Interviewer: What does it take for a nanobody to hold an asparagine on a helix, with greasy and acidic neighbours close by? The target is a DUF6911 family protein from Xanthomonas. Every structure and every binding outcome discussed here is a computational prediction, not a measurement. Numbering simply runs along each chain.
Target sequence: MSIIEEKMIKLGGYILSKDGEREQLTVLPNPSLSDVENYIDALSLSSGALSAWIDPKPEIGPYDLRLHAECGRFIIMLCKYMEDGDHEVDDILNTEAEKRTTEILGKPYYESSVTRNIDLIKMCFSDFLKKGNISPENLVTDW
Starting nanobody: QVQLQESGGGLVQPGGSLRLSCAASGTSFNRLLAGWYRQAPGKERELVASIFDNLIAAYAESVEGRFTISRDNVKNTLYLQMNSLKPEDTAMYYCRDFLDSSWGQGTQVTVSS

The predicted pose of the binder on its target:
């Protein structure tokens, strides 16, 4: 019987106080979909960040799905290790249809990468929990 | 493991007030994150208020300024003070410990003239 090396996904992040202080969310190993949805719901009413990451980190490929939230606006990013050892951060909702930027948590992002669609965010995290990646069919494109 | 019991619902007229309570039994509330959801007939549950470590309260836009979430960690109880109630606040209200996946029975709030 072969032993299959298991991936572990961990979930954590923070919620911002009105004074801008970060209050850490409990880190949850092997989170359920319900755990993820609860944290996303809480962030939908507040500002802060959520991350689901693979532990141990892979040498190549996706390792972290990051969410930044501010006043009902979401930006979601997939972090990947490249073959050359560098990393890439992909604003996975960005259609490149819009070049104007907006700020979320003090950093600029393309407006086309920003969404208020909480269900889409939940689907992205669900995919990451299941696959360690994001399925292209979950990405919304302009038609 | 945590069992939650909501209470304090009822029938009130528009403009009235109610205070909902949520008692936990078994084990304590998660001291970090808790909240109140509501579900109107034919609609999905929606989060209306959350509280983090008694420090950070957040509210859905539809209830901000009218609802106040609080909790008493000594009594292991979560509260929702609801003022200036409107007919659209009519729903079953549920409390939730955000690290627990179970739901309680809820408490009905009906705002009607």
Where does the starting design touch it?

Designer: That asparagine is the target's Asn38. The binder's Arg96 hydrogen-bonds to it and to Ser34, while Phe98 adds a backbone hydrogen bond. Nearby, binder Leu33, Tyr37, Leu47 and Ala58 line the helix from Tyr39 to Leu45. Binder Phe52 and Ile56 cover a second patch, around Ile15, Ser17, Glu23 and Leu25.

Interviewer: The first round puts phenylalanine in place of Tyr59, isoleucine in place of Phe98 and serine in place of Leu99. What is at stake?

Designer: Tyr59 only grazes the target's Leu45. Phe98 holds Asn38 and touches Ala42, and Leu99 rests on Leu28 and Tyr39. The trio is disfavored by the calculation, so the starting design remains the working design. The model can't place the variant reliably, so contacts don't explain the result or single out a mutation.

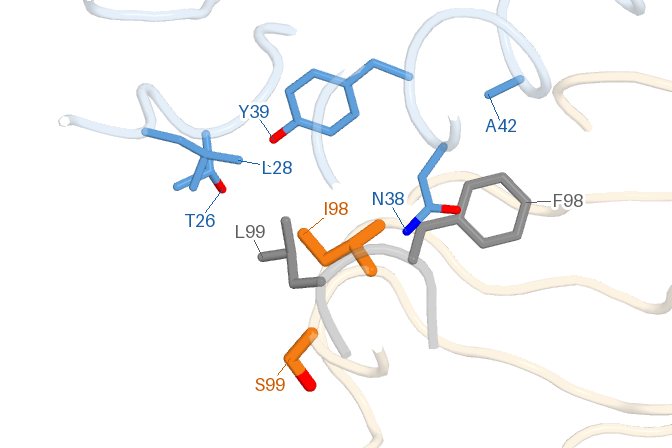
Isoleucine in place of Phe98 and serine in place of Leu99 (old side chains gray, new ones orange), near the target's Asn38, Tyr39 and Ala42 (blue), laid onto the earlier pose. Throughout, dashed lines are the polar contacts of just the one model drawn; the discussion ignores those that don't recur across predictions.

Interviewer: Next come threonine in place of Leu32, arginine in place of Tyr59, phenylalanine in place of Arg96 and aspartate in place of Phe98.

Designer: Leu32 brushes the target's Thr26, and Arg96 and Phe98 are the two residues holding Asn38. This round is also disfavored by the calculation, and nothing carries forward. No trustworthy pose emerges. One likely factor is that phenylalanine's side chain can't replace arginine's hydrogen bonds to Ser34 and Asn38.

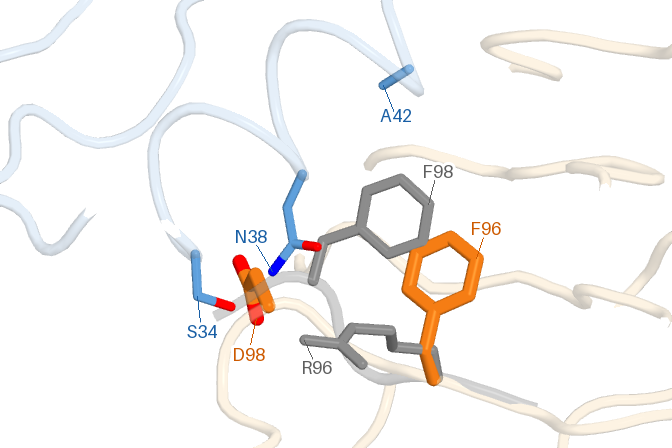
Aspartate in place of Phe98 and phenylalanine in place of Arg96, near the target's Ser34, Asn38 and Ala42, laid onto the earlier pose.

Interviewer: Then glutamine in place of Leu32, glycine in place of Ala58 and methionine in place of Phe98?

Designer: Leu32 has only that light touch on Thr26, Ala58 sits against Leu45, and Phe98 is as before. The set is strongly favored by the calculation and becomes the working design. Gln32 now hydrogen-bonds to Thr26 and to the backbone of Gln24 and Thr26, which leucine's side chain can't do. Met98 keeps the backbone bond to Asn38, and Gly58 gives up most of its contact. The gain belongs to the set, though Gln32's new bonds are a plausible part of it.

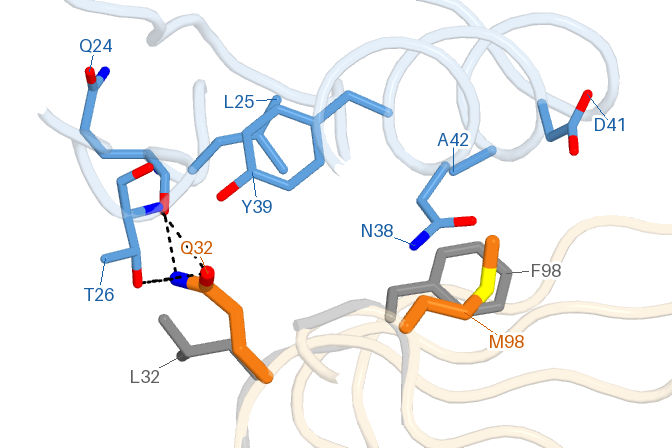
Glutamine in place of Leu32 and methionine in place of Phe98, near the target's Gln24, Thr26, Asn38 and Tyr39.

Interviewer: The following round has aspartate in place of Leu33, phenylalanine in place of Leu55, threonine in place of Gly58 and valine in place of Leu99.

Designer: Leu33 lies against the target's Tyr39 and Ala42, and Leu99 against Tyr39. Leu55 and Gly58 make only slight contact, with Glu23 and Leu45. The combination is strongly disfavored by the calculation, and the working design stands. The pose is unreliable; a charged aspartate probably suits the greasy spot at Ala42 poorly.

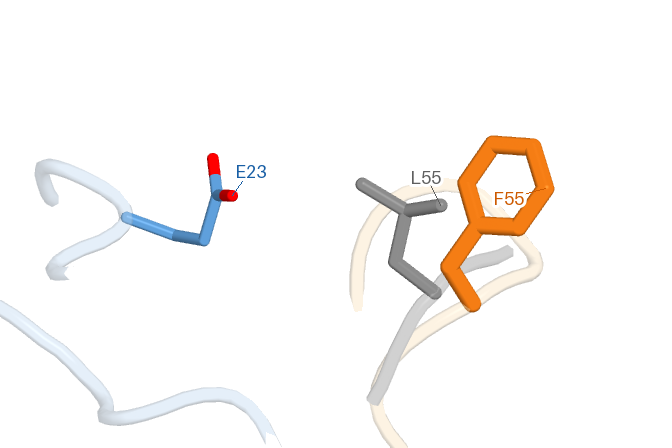
Phenylalanine in place of Leu55, near the target's Glu23, laid onto the earlier pose.

Interviewer: What about leucine in place of Gln32, with phenylalanine in place of Gly58?

Designer: Gln32 carries the hydrogen bonds around Gln24 and Thr26, while Gly58 just meets Leu45. The pair is strongly disfavored by the calculation and is dropped. Its pose is uncertain too. Leucine can't make Gln32's side-chain bonds, but the much bulkier Phe58 may be equally to blame.

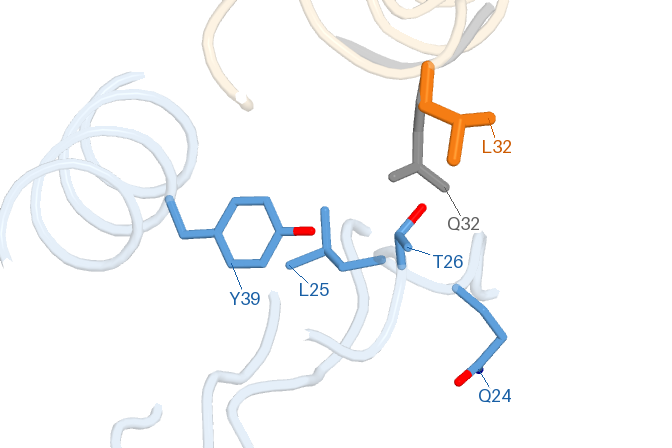
Leucine in place of Gln32, near the target's Gln24, Leu25, Thr26 and Tyr39.

Interviewer: Now serine in place of both Asp53 and Asn54, asparagine in place of Leu55 and threonine in place of Leu99.

Designer: Asp53 and Asn54 have no lasting contact with the target, Leu55 skims Glu23, and Leu99 leans on Tyr39. This round is favored by the calculation and gives a new working design. Both serines hydrogen-bond to the target's Glu23, Ser54 through its backbone as well. Gln32 also reaches Glu23 and Tyr39, while Thr99 keeps only a faint contact with Asn38. Serine is neutral and can hydrogen-bond to an acid, whereas aspartate shares glutamate's negative charge; that may help explain the gain.

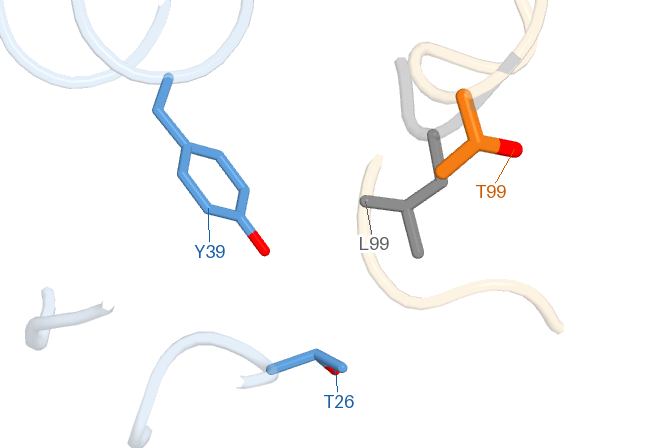
Threonine in place of Leu99, near the target's Thr26 and Tyr39.

Interviewer: Next, tryptophan in place of Phe52, threonine in place of Ser53, proline in place of Gly58 and isoleucine in place of Tyr59.

Designer: Phe52 now spans the target's Ile15, Glu23, Leu25 and Ala42, and Ser53 bonds to Glu23. Gly58 and Tyr59 merely graze Leu45. The four together are strongly disfavored by the calculation, so they go no further. No dependable pose appears. Tryptophan's extra size may not fit where phenylalanine does, but the round can't isolate it.

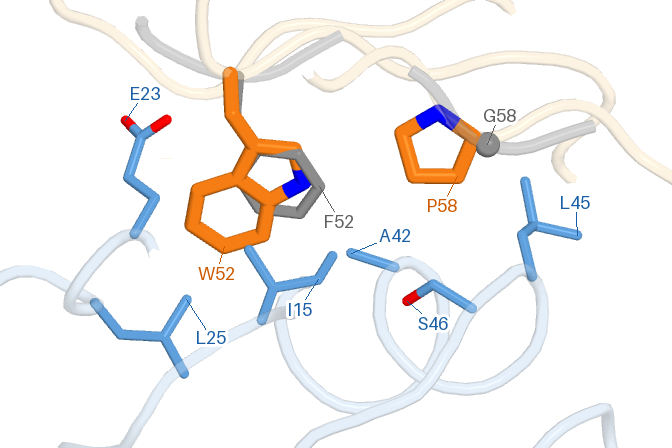
Tryptophan in place of Phe52 and proline in place of Gly58, near the target's Ile15, Glu23, Leu25 and Leu45.

Interviewer: And lysine in place of Phe52, tyrosine in place of Ile56 and asparagine in place of Met98?

Designer: Phe52 has the same four neighbours, Ile56 touches Ser17 and Glu21, and Met98 holds Asn38. The set is strongly disfavored by the calculation, leaving the working design unchanged. Again the placement is unclear. Lysine could attract Glu23, but it probably gives up greasy contact with Ile15 and Leu25.

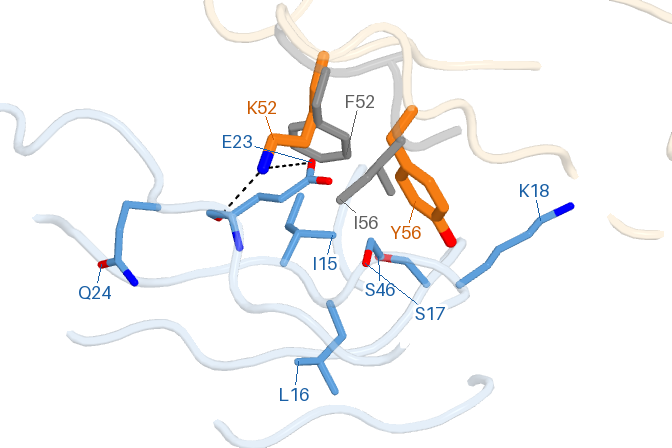
Tyrosine in place of Ile56 and lysine in place of Phe52, near the target's Ile15, Ser17, Lys18 and Glu23.

Interviewer: Then aspartate in place of Phe52, lysine in place of Tyr59, alanine in place of Arg96 and alanine in place of Ser101.

Designer: By now Arg96 makes only light contact with the target's Ser34 and Asn38, and Ser101 with Ser34. Phe52 is still central, and Tyr59 marginal. The group is strongly disfavored by the calculation and isn't kept. The model settles on no clear pose. Aspartate beside Glu23 sets like charges against each other, a likely contributor.

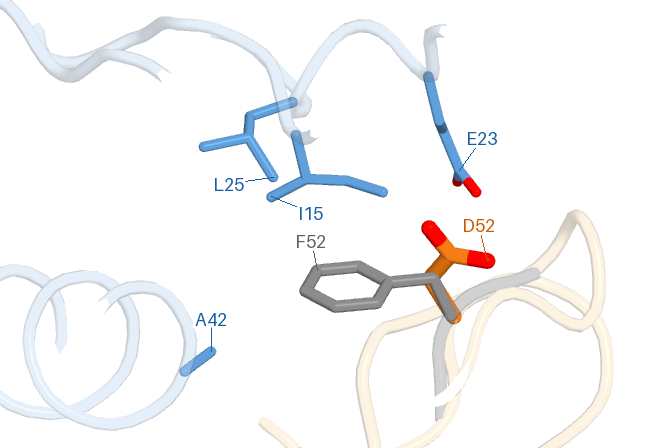
Aspartate in place of Phe52, near the target's Ile15, Glu23, Leu25 and Ala42, laid onto the earlier pose.

Interviewer: Lysine in place of Leu33, alanine in place of Ser53 and glycine in place of Ser54?

Designer: Leu33 rests on the target's Ala42, and the two serines bond to Glu23. This round is strongly disfavored by the calculation, and the working design holds. The pose can't be trusted, but neither alanine nor glycine has a side chain able to hydrogen-bond to Glu23. The charged Lys33 may also contribute.

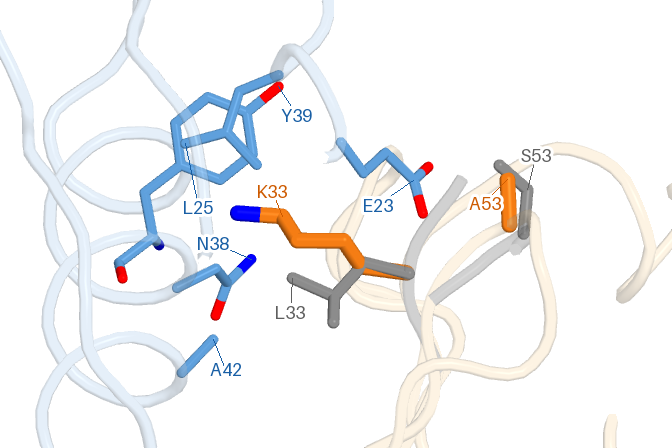
Lysine in place of Leu33 and alanine in place of Ser53, near the target's Glu23, Asn38, Tyr39 and Ala42, laid onto the earlier pose.

Interviewer: Next, phenylalanine in place of Ile56, asparagine in place of Gly58 and phenylalanine in place of Tyr59.

Designer: Ile56 covers Ser17 and Glu21; the other two only brush Leu45. The trio is strongly disfavored by the calculation and set aside. Yet Phe56 touches Leu16, Ser17 and Glu23, and Asn58 gains contact with Leu45. Gln32 loses its bonds to Glu23 and Thr26, but the contacts don't fully explain so large a drop.

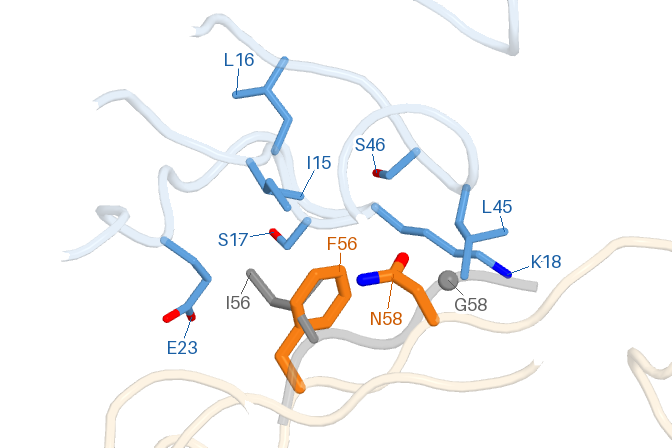
Phenylalanine in place of Ile56 and asparagine in place of Gly58, near the target's Leu16, Ser17, Glu23 and Leu45.

Interviewer: Now threonine in place of Arg31, tyrosine in place of Gln32, asparagine in place of Ala34 and glycine in place of Ser101.

Designer: Arg31 and Ala34 have no steady contact, Gln32 bonds to several residues from Glu23 to Tyr39, and Ser101 skims Ser34. The set is disfavored by the calculation, so Gln32 and the rest stay. Tyr32 still bonds to Thr26's backbone, but Gly101 loses its touch, and Ser53's bond and Ser54's backbone bond to Glu23 disappear. Weaker hold on Glu23 is the likely cost.

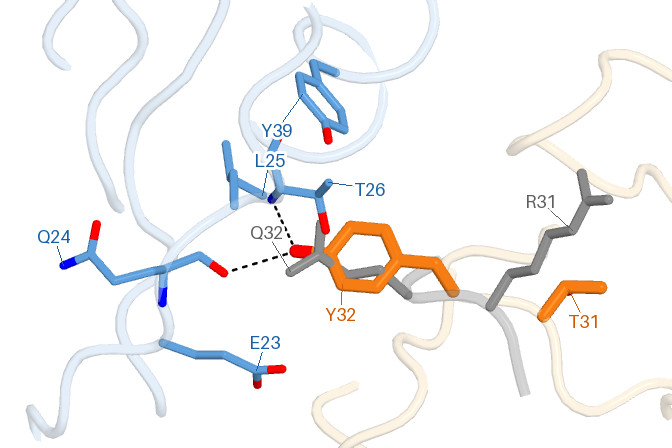
Tyrosine in place of Gln32 and threonine in place of Arg31, near the target's Glu23, Gln24, Thr26 and Tyr39.

Interviewer: What of lysine in place of Arg96 and asparagine in place of Ser101?

Designer: Both old residues touch the helix only lightly, Arg96 at Ser34 and Asn38, Ser101 at Ser34. The pair is favored by the calculation and becomes the working design. Lys96 hydrogen-bonds to Asn38 and Asn101 to Ser34, although Gln32 loses its bond to Glu23 and some neighbouring contacts. Two firmer polar contacts on the helix probably outweigh that loss.

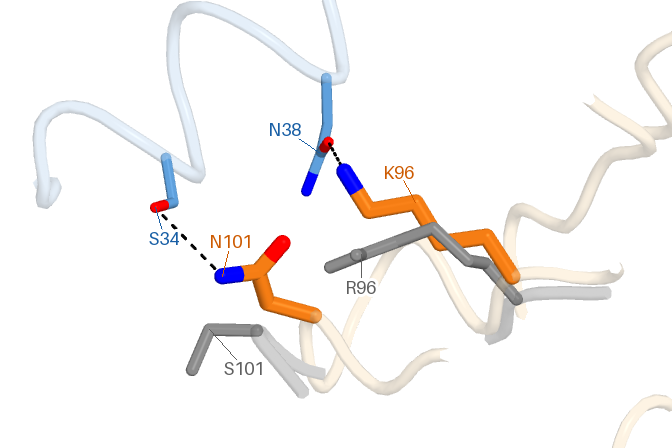
Asparagine in place of Ser101 and lysine in place of Arg96, near the target's Ser34 and Asn38.

Interviewer: Then isoleucine in place of Ser50, alanine in place of Ser54, valine in place of Ile56 and threonine in place of Met98.

Designer: Ser50 grazes the target's Ala42 and Leu45, Ser54 bonds to Glu23, Ile56 covers Ile15, Ser17 and Glu21, and Met98 holds Asn38. The four are strongly disfavored by the calculation and are not adopted. Ile50 gains greasy contact, but Ala54 loses Glu23 entirely, Thr98 loses the backbone bond to Asn38, and binder Glu64 loses its salt bridge with Lys18. Those lost polar contacts likely outweigh the gain.

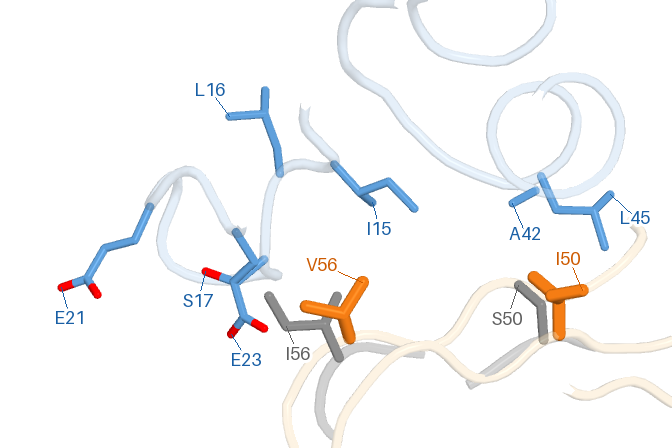
Valine in place of Ile56 and isoleucine in place of Ser50, near the target's Ile15, Ser17, Ala42 and Leu45.

Interviewer: Glutamine in place of Lys96 and histidine in place of Met98?

Designer: Both old residues hydrogen-bond to Asn38, Met98 through its backbone. The pair is disfavored by the calculation, and the working design stays put. Gln96 only skims Asn38, and His98 touches it without the backbone bond. Gln32 recovers contacts near Glu23, but that apparently doesn't repay the loss at Asn38.

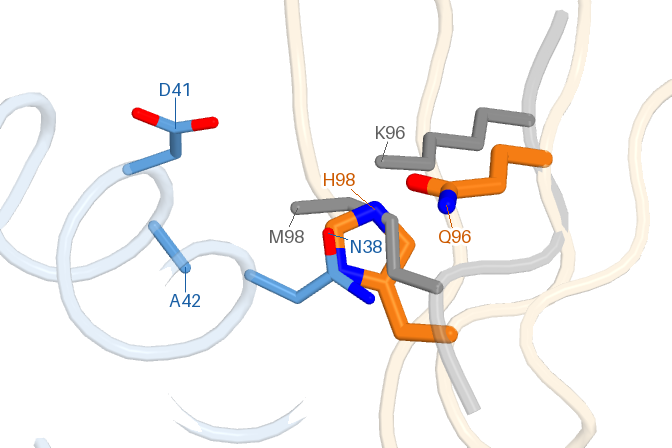
Histidine in place of Met98 and glutamine in place of Lys96, near the target's Asn38, Asp41 and Ala42.

Interviewer: And aspartate in place of Ser50, threonine in place of Ile56 and threonine in place of Asn101?

Designer: Ser50 sits lightly by Ala42 and Leu45, Ile56 covers the strand patch, and Asn101 bonds to Ser34. The trio is strongly disfavored by the calculation and is rejected. With no credible pose, the cause stays open, though a charged Asp50 beside greasy Ala42 and Leu45 is a reasonable suspect.

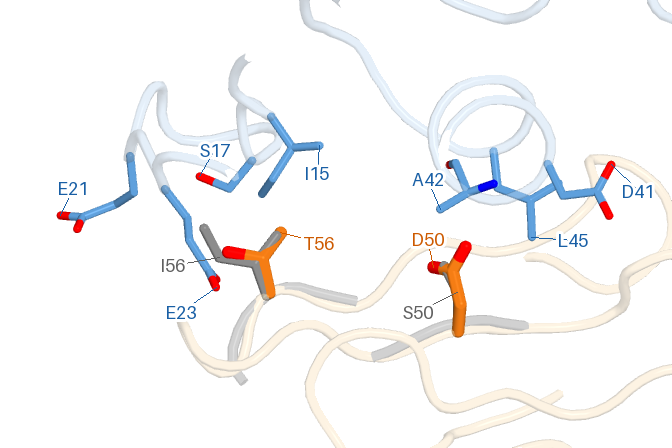
Threonine in place of Ile56 and aspartate in place of Ser50, near the target's Ile15, Ser17, Ala42 and Leu45, laid onto the earlier pose.

Interviewer: So which design ends up on top?

Designer: The one carrying Lys96 and Asn101, along with the earlier mutations that were kept. It is strongly favored by the calculation over the starting design.
Final nanobody: QVQLQESGGGLVQPGGSLRLSCAASGTSFNRQLAGWYRQAPGKERELVASIFSSNIAGYAESVEGRFTISRDNVKNTLYLQMNSLKPEDTAMYYCKDMTDNSWGQGTQVTVSS

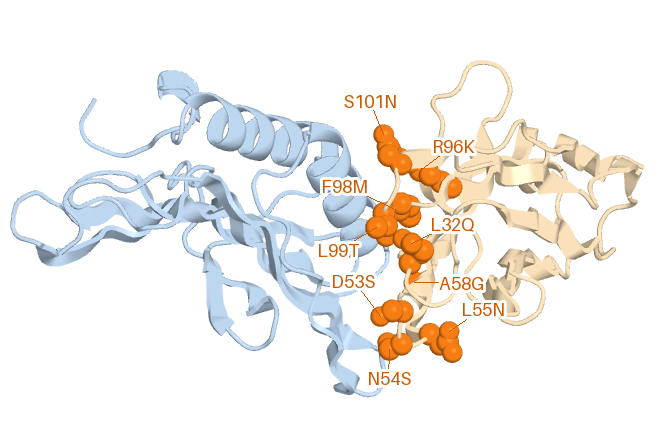
The whole final complex, with the target pale blue, the binder pale orange and the side chains that differ from the start shown as orange spheres.

Interviewer: What does this target want from a binder?

Designer: The predictions favor polar contact with the target's helix: Lys96 on Asn38, Asn101 on Ser34, and a residue at 98 that keeps its backbone bond to Asn38, as methionine does. At Glu23 they favor serines at 53 and 54; alanine, glycine and even threonine there appear only in disfavored sets. Between these regions, the greasy side chains Leu33, Phe52 and Ile56 are best kept. Charge at 33 or 52, and every substitute tried at 56, falls in disfavored rounds. Position 58 seems best left as glycine. Gln32 arrives in a favored set, but its contacts shift, so its value is less certain. Tyr37 and Leu47, against Asp41 and Leu45, are never varied. Since mutations always come in groups, these are leanings for each position, not isolated effects.